The target is a DUF7716 domain-containing protein from Myxococcaceae.

Target sequence: MSEPRFETLGAVLKDIQNRNWLHSLYGATRPPWTADTLCVVLERDTYSEEVPEFARRHSLRDVLSVHQAQGIVENARRQLAEPGVDELVQAFNYYFKKDAFIRFTER

Starting nanobody binder, numbered sequentially like the target: QVQLAESGGGLVQPGGSLRLSCSASGGTSRISIMGWYRQAPGKQRELVASIFMNSDPYTNYADSVKGRFTISRDNVEKRVYLEMNNLKPEDTAVYYCNAEKRPLMYWGQGTQVTVSS

Co-folded model of the target and the binder:
Amino acid sequence: MSEPRFETLGAVLKDIQNRNWLHSLYGATRPPWTADTLCVVLERDTYSEEVPEFARRHSLRDVLSVHQAQGIVENARRQLAEPGVDELVQAFNYYFKKDAFIRFTER
Amino acid sequence: QVQLAESGGGLVQPGGSLRLSCSASGGTSRISIMGWYRQAPGKQRELVASIFMNSDPYTNYADSVKGRFTISRDNVEKRVYLEMNNLKPEDTAVYYCNAEKRPLMYWGQGTQVTVSS
């Protein structure tokens, strides 16, 4: 099995459609985050609130599920032909704060 | 604690149609996503369709069901529906309703869909 590793938010968002929807993004702080903010994508127990051992050891908290992040990125792609990392990070932070998809007005 | 109730499964011939329904009750505020997953014998549970509940109703479908299945919601009653058309034997599985209310996911008991002549 692959071991957990820290990744930048930007890298995770660009690759999010390849990640397992049952996993979550964990981080040391609550958003807003930047493209360079470190996070970890971890499998979680979907039937309990038990924190994965790696997250517990590193004092990480569940921020958003991979499933939610996938929806955020797909929504951005329906609005913008090729959203850049900055737009994806903006959409991620907005969703966390508002529980809603950001609207990118005209390009 | 969220409770999910599924209905609408059954036996149908190839080419037939079924409509699955799922209602959520018990602490349904802040449910972000509801959807349908399926598990055939010997296979892992897989996404069939999902829809966001707390925003614009963005939908997602497995490639194998696109164009044949349609997910919809009633956000007032916290219900989701799966319209399944042109059913094929490979659609045979137990279909589970799912609701995501971070950090937890909730699952229904499942409803059997069998496509056979």
């Amino acid at each position: 099995m692959s071991e957990p590793r820290f990744e930048t938010l930007g890298a995770v968002l660009k690759d999010i459609q390849n990640r397992n929807w049952l996993h979550s993004l964990y981080g040391a702080t609550r958003p807003p985050w930047t493209a360079d903010t470190l996070c970890v994508v971890l499998e979680r127990d979907t039937y309990s609130e038990e924190v994965p051992e790696f997250a517990r050891r590193h004092s990480l908290r569940d921020v958003l599920s991979v499933h939610q992040a996938q929806g955020i990125v797909e929504n951005a792609r329906r609005q913008l032909a090729e959203p850049g990392v900055d737009e994806l990070v903006q959409a991620f932070n907005y969703y966390f704060k508002k529980d809603a998809f950001i609207r990118f007005t005209e390009r | 604690q969220v409770q999910l109730a599924e209905s609408g499964g059954g036996l149908v011939q190839p080419g037939g149609s079924l409509r699955l329904s799922c209602s959520a009750s018990g602490g349904t505020s802040r449910i972000s996503i509801m959807g349908w997953y399926r598990q055939a014998p010997g296979k892992q549970r897989e996404l069939v369709a999902s829809i966001f509940m707390n925003s614009d109703p963005y939908t997602n479908y497995a490639d194998s069901v696109k164009g044949r299945f349609t997910i919809s919601r009633d956000n007032v009653e916290k219900r989701v529906y799966l319209e399944m058309n042109n059913l094929k034997p490979e659609d045979t599985a137990v279909y589970y309703c799912n609701a995501e209310k971070r950090p937890l996911m909730y699952w229904g008991q499942g409803t059997q869909v069998t496509v056979s002549s």

All the structures and effects on binding described here come from computation, not from experiment.

What is the expected outcome of the replacement F52L in the binder's CDR2? Probably improved binding, so this mutant becomes the current lead. F52 lies against target G71, Y95 and F101, whereas L52 keeps F101 and meets H67 and Q68 on a target helix. The pose shifts, bringing binder framework residues R45 and L47 against target Y47 and W21, respectively. The smaller hydrophobic side chain may let the whole binder settle better.

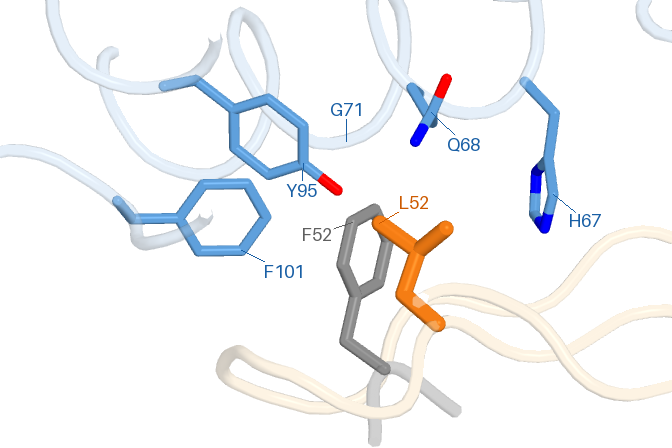
F52L beside target H67, Q68, G71, Y95 and F101, with the old side chain gray, the new one orange and target residues blue. Each close-up shows one of several predicted models, with close polar atoms joined by dashes; the description keeps to bonds found in a majority of the models.

If Y58L were made in CDR2, would binding suffer? Yes, it is predicted to suffer greatly. Y58 covers target H67, Q70, G71 and E74 and hydrogen-bonds to Q17. Leucine loses H67 and Q17, which suggests that this helix face needs a broad ring, perhaps with its hydroxyl.

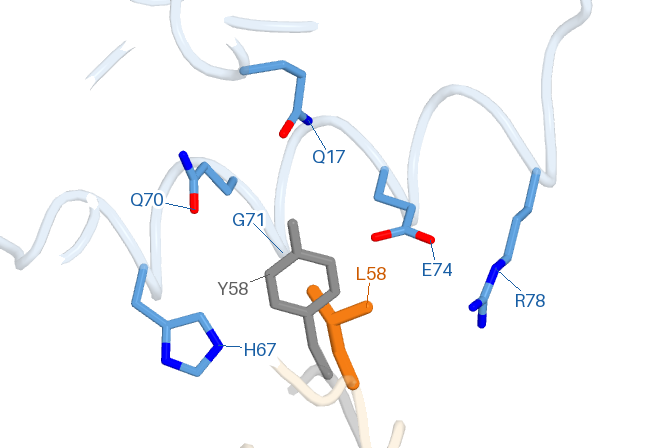
Y58L with target Q17, H67, Q70, G71 and E74.

Would the CDR2 mutant D56Y bind less well than the current lead? No, it is expected to bind better, and it is carried forward. D56 touches only target F101, while tyrosine also reaches E74, N75 and R78. Covering more of the helix is a plausible source of the gain.

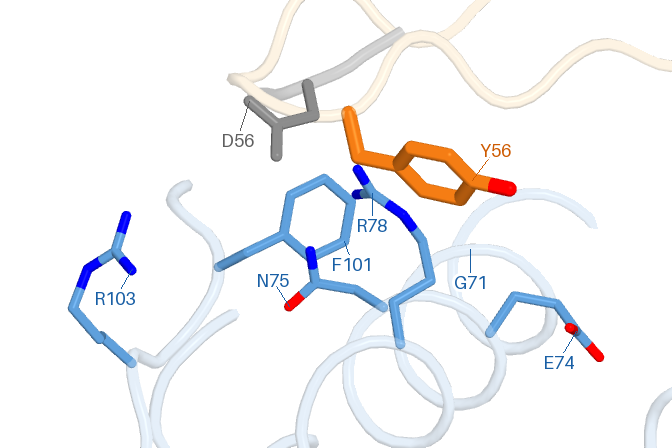
D56Y with target E74, N75, R78 and F101.

Is the Y58D mutant a poorer binder than the current lead? Yes, far poorer by prediction. No reliable pose emerges, so its contacts are unknown. A short, charged aspartate probably cannot replace the ring across target H67, Q70, G71 and E74, and E74 might repel it.

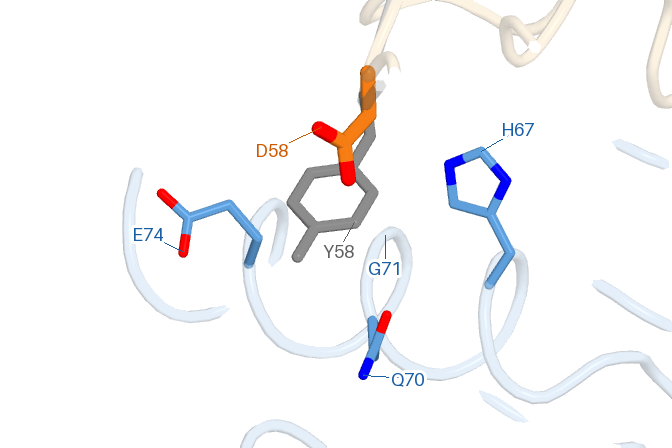
Y58D with target H67, Q70, G71 and E74.

Is the mutant with N54L in CDR2 and R102S in CDR3 a stronger binder? No, it is modelled as much weaker. N54 hydrogen-bonds to target Y95 and the backbone of D99, whereas leucine merely rests against D99. R102 grazes target V63 and L64, and serine makes no lasting contact. The lost hydrogen bonds may matter, but either replacement could be responsible.

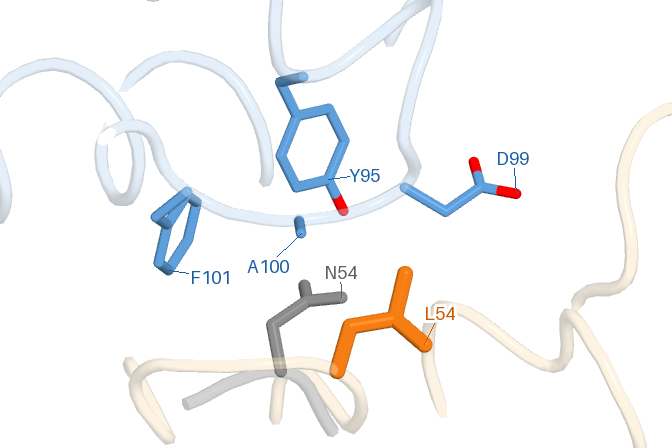
N54L with target Y95, D99 and F101.

True or false: N54S and Y56D together change binding very little. False; predicted binding improves, and this mutant becomes the current lead. S54 gives up the asparagine's hydrogen bonds but stays against target F101. The restored D56 now hydrogen-bonds to target N75 and forms a salt bridge with R78, while binder R30 in CDR1 gains contacts with the target's K97 backbone and K98. This design differs from the earlier F52L lead only by N54S, so a smaller residue at 54 may help its neighbours find their partners.

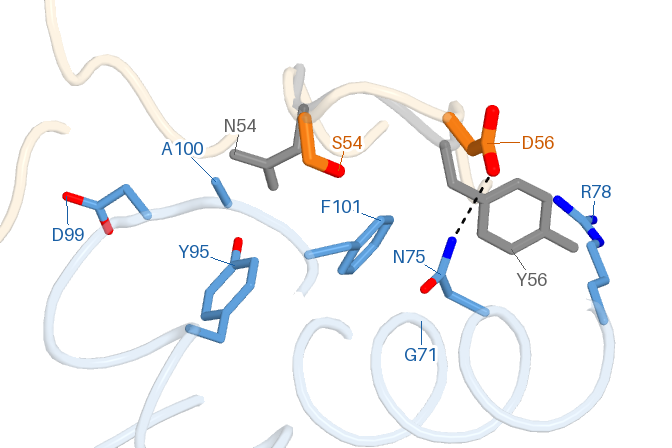
N54S and Y56D with target N75, R78, Y95, D99 and F101.

What is expected from S55N with Y58P, both in CDR2? Probably greatly diminished binding. Position 55 stays marginal, brushing target F101 and now R103. Proline at 58 leaves H67, Q70, G71 and E74 for F101 and may distort the backbone. The loss fits the other Y58 mutants, though S55N could contribute.

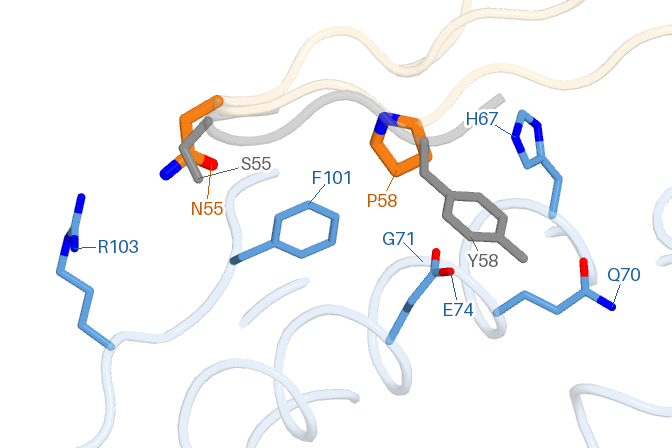
S55N and Y58P with target H67, Q70, G71, E74, F101 and R103.

If I51N and S55Y were made in CDR2, would binding suffer? Yes, severely, according to the prediction. Y55 gains a hydrogen bond to target N75 and lies against F101 and R103, while position 51 still only skims H67. However, binder I33 loses target H67, and binder N60 loses its hydrogen bond to Q70. Either replacement may unsettle the loop enough to outweigh the new contacts.

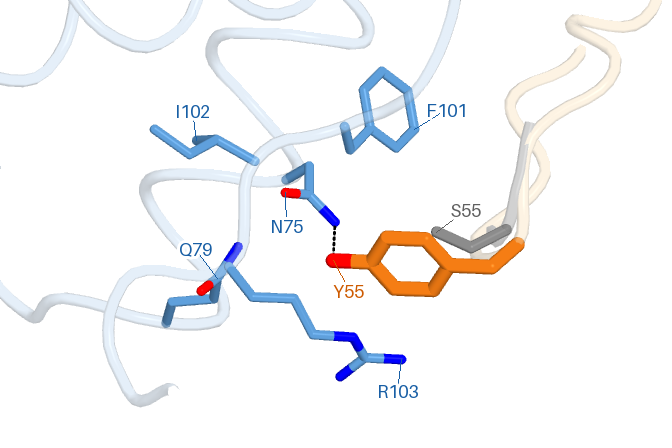
S55Y with target N75, F101 and R103.

Would the CDR3 mutant M105S bind less well than the current lead? No, it is predicted to bind about as well, and it is not carried forward. Methionine rests on target T46, which serine hardly reaches, so that contact seems to add little.

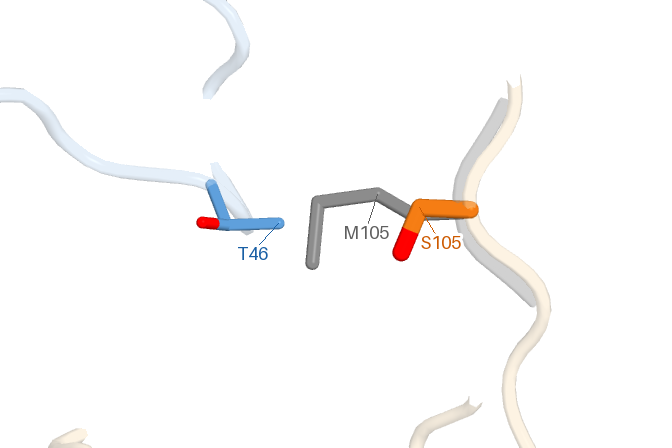
M105S with target T46.

Is the CDR1 mutant I33Y a poorer binder? Yes, the model rates it poorer. Isoleucine sits against target H67 and Q68, but tyrosine keeps only H67. Binder R30 also loses its bond to the target's K97 backbone and its packing against K98 and D99. The ring may be too bulky here, and new contacts from binder S54 to target Y95 and D99 do not appear to compensate.

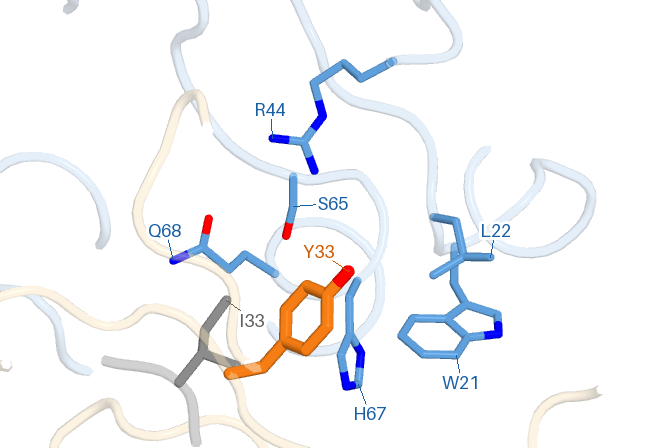
I33Y with target H67 and Q68.

Is the mutant with E100D and M105N in CDR3 a stronger binder? No, it is expected to be weaker. D100 keeps the salt bridge to target R44, and N105 still meets T46, so the local contacts do not explain the decline. Farther away, binder R30 loses the same contacts as with I33Y. A shorter acid might pull the binder out of position, but its effect is not isolated.

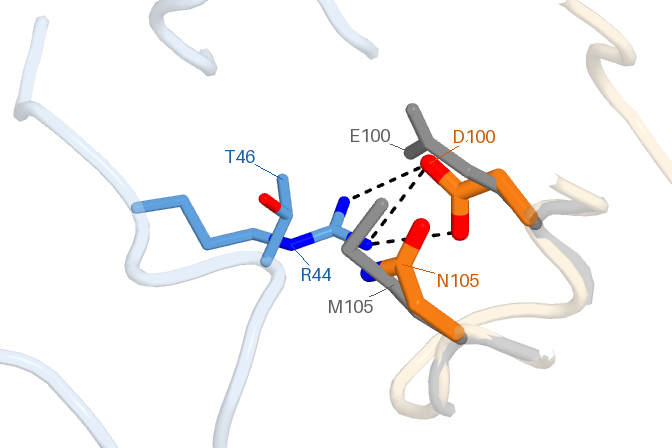
E100D and M105N with target R44 and T46, the old binder laid onto the new pose.

True or false: S50H with S54W, both in CDR2, changes binding very little. False; predicted binding deteriorates sharply, and the mutant cannot be placed with confidence. In the current lead, S50 fits against target W21 and H67 and hydrogen-bonds to H67, while S54 touches F101. Either large ring could crowd a site that suits serine.

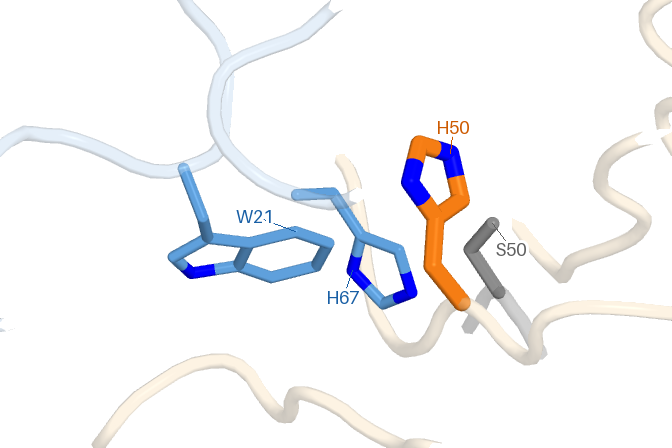
S50H with target W21 and H67.

What is the expected outcome of S55T and T59L in the CDR2 region? Probably diminished binding. Position 55 loses its faint contact with target F101, and 59 remains at the fringe of H67. Binder I33 and S50 lose packing against H67, and binder N60 loses its bond to target Q70, so the harm may be indirect.

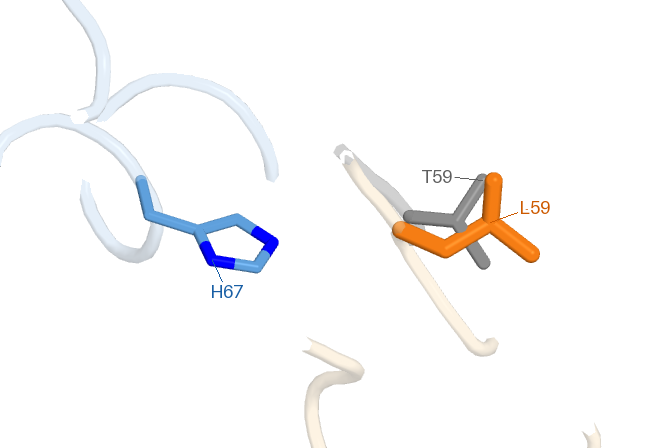
T59L with target H67.

If R102K were made in CDR3, would binding suffer? Yes, a large loss is predicted despite the conserved charge. In the current lead, R102 lies along target L64 and F96, hydrogen-bonds to the F96 backbone and forms a salt bridge with D99. Lysine pairs with target D62 instead, close to the like charge of R44, and binder R30 loses contacts too. Arginine's flat guanidinium group, with several hydrogen-bond donors, seems to be what this site needs.

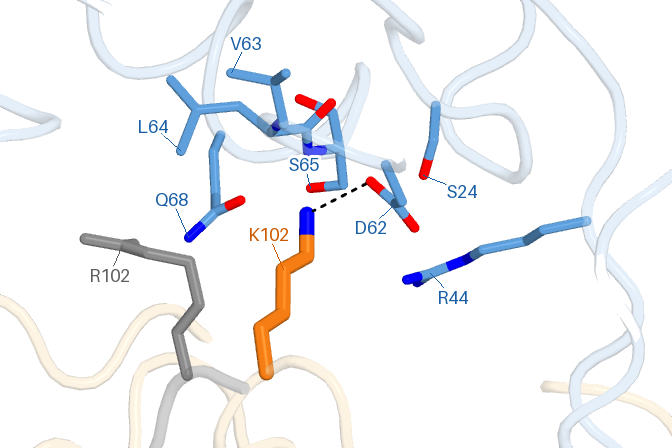
R102K with target R44, D62 and L64.

Would the CDR1 mutant S32K bind less well than the current lead? Yes, much less well in the model. Lysine trades the serine's hydrogen bond to target Q68 for a salt bridge with D99, and binder R30 loses its hold on target K97 and K98. Since binder R30 and R102 already pair with D99 in the current lead, another positive charge may simply compete with them.

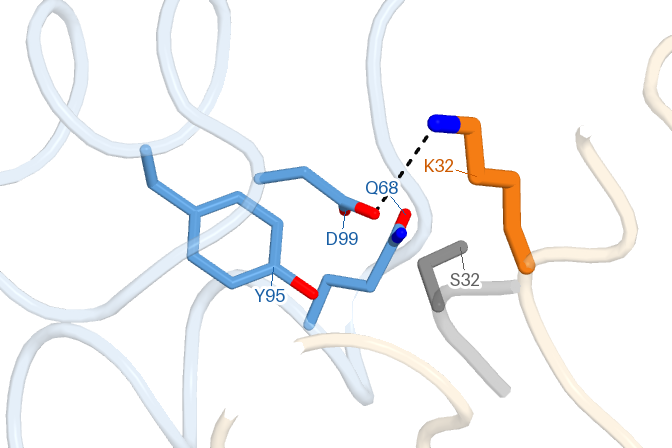
S32K with target Q68 and D99.

Is the mutant with S50T and R102S a poorer binder? Yes, it is computed to be far poorer. T50 keeps target W21 but loses H67, hydrogen bond included. S102 abandons target L64, F96 and D99 and only brushes D62. The pose shifts, and binder R30 loses contacts again. This agrees with a need for arginine at 102, although S50T may share the blame.

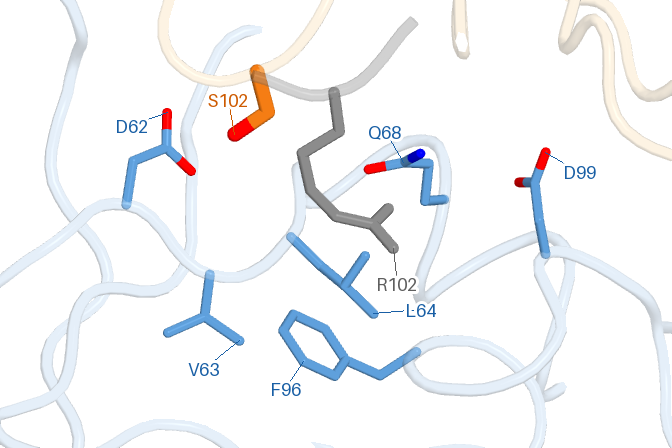
R102S with target D62, L64, F96 and D99.

Is the I51D mutant a stronger binder than the current lead? No, weaker by prediction. Both side chains hardly touch target H67, yet binder I33 and S50 lose packing against it, and binder D56 loses target F101. Isoleucine here usually points into a nanobody's core, so a charge may disturb the support for CDR2.

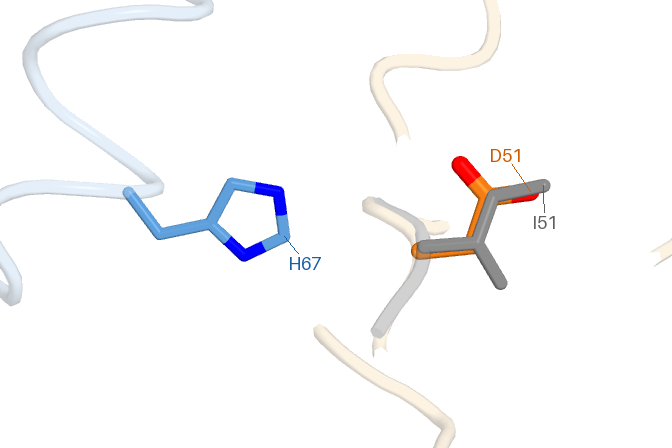
I51D with target H67.

True or false: L52Q and S54L together change binding very little. False; expected binding deteriorates greatly, and no dependable pose is found. Polar glutamine may be a poor substitute for the leucine nestled among target H67, Q68 and F101, and leucine at 54 may crowd F101. The two effects cannot be separated.

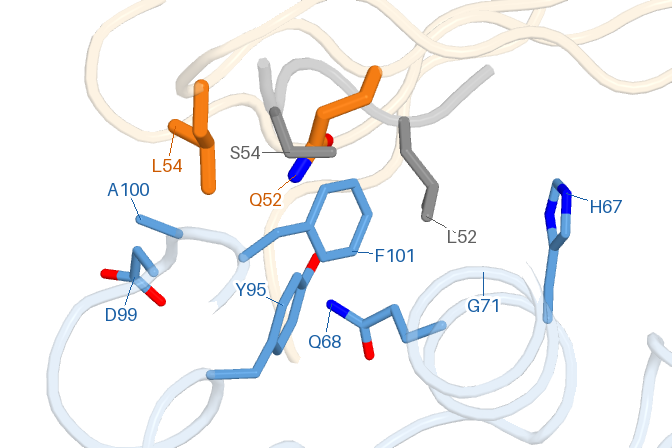
L52Q and S54L with target H67, Q68 and F101.

What is the expected outcome of S32R? Probably diminished binding. Arginine gives up the hydrogen bond to target Q68, bonding instead to the F96 backbone and pairing with D99. Binder R30 again loses target K97 and K98. As with lysine, a long positive side chain seems to intrude on a site that is already served.

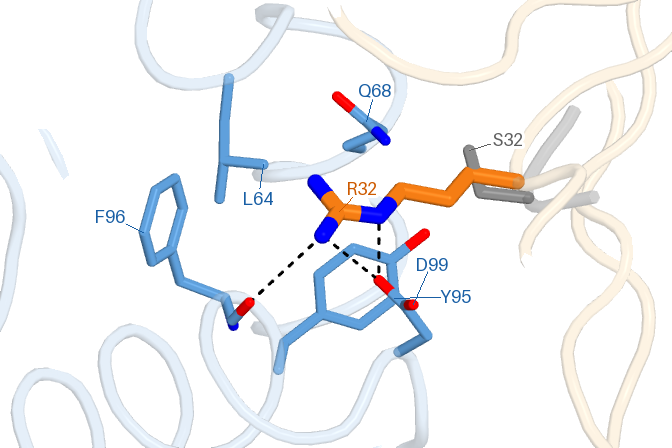
S32R with target Q68, F96 and D99.

The best design overall is the lead reached through N54S and Y56D. It differs from the start only by F52L and N54S, and it is predicted to bind far better, with a confidently modelled interface.

Final binder sequence: QVQLAESGGGLVQPGGSLRLSCSASGGTSRISIMGWYRQAPGKQRELVASILMSSDPYTNYADSVKGRFTISRDNVEKRVYLEMNNLKPEDTAVYYCNAEKRPLMYWGQGTQVTVSS

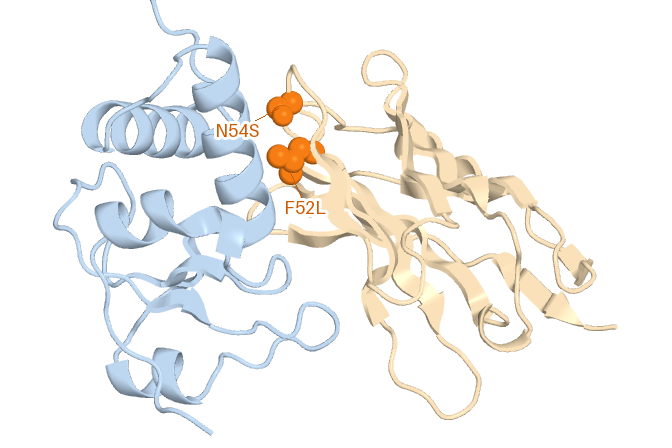
The whole final complex, with the target pale blue, the binder pale orange and the side chains that differ from the start as orange spheres.

The predictions favor a binder that closely covers the target helix from H67 to R78, along with nearby F101. On the binder, that means tyrosine at 58, compact hydrophobic side chains at 33 and 52, and small serines at 32, 50 and 54, though the evidence at 50 comes only from paired replacements. Position 56 can take tyrosine for packing or, alongside S54, aspartate to meet target N75 and R78.

Around target F96 to D99, the predictions favor arginine at binder 102 and an undisturbed R30, whose contacts recede in many weaker mutants. Binder E100 pairs with target R44, and the framework rests against target W21, L22, T46 and Y47, while binder 105 tolerates serine. The changes to avoid are removing the ring at 58, putting lysine at 102, adding positive charge at 32 or bulk at 33, and placing a charge at 51. A new salt bridge or hydrogen bond is seldom favored when it comes at the expense of contacts already in place.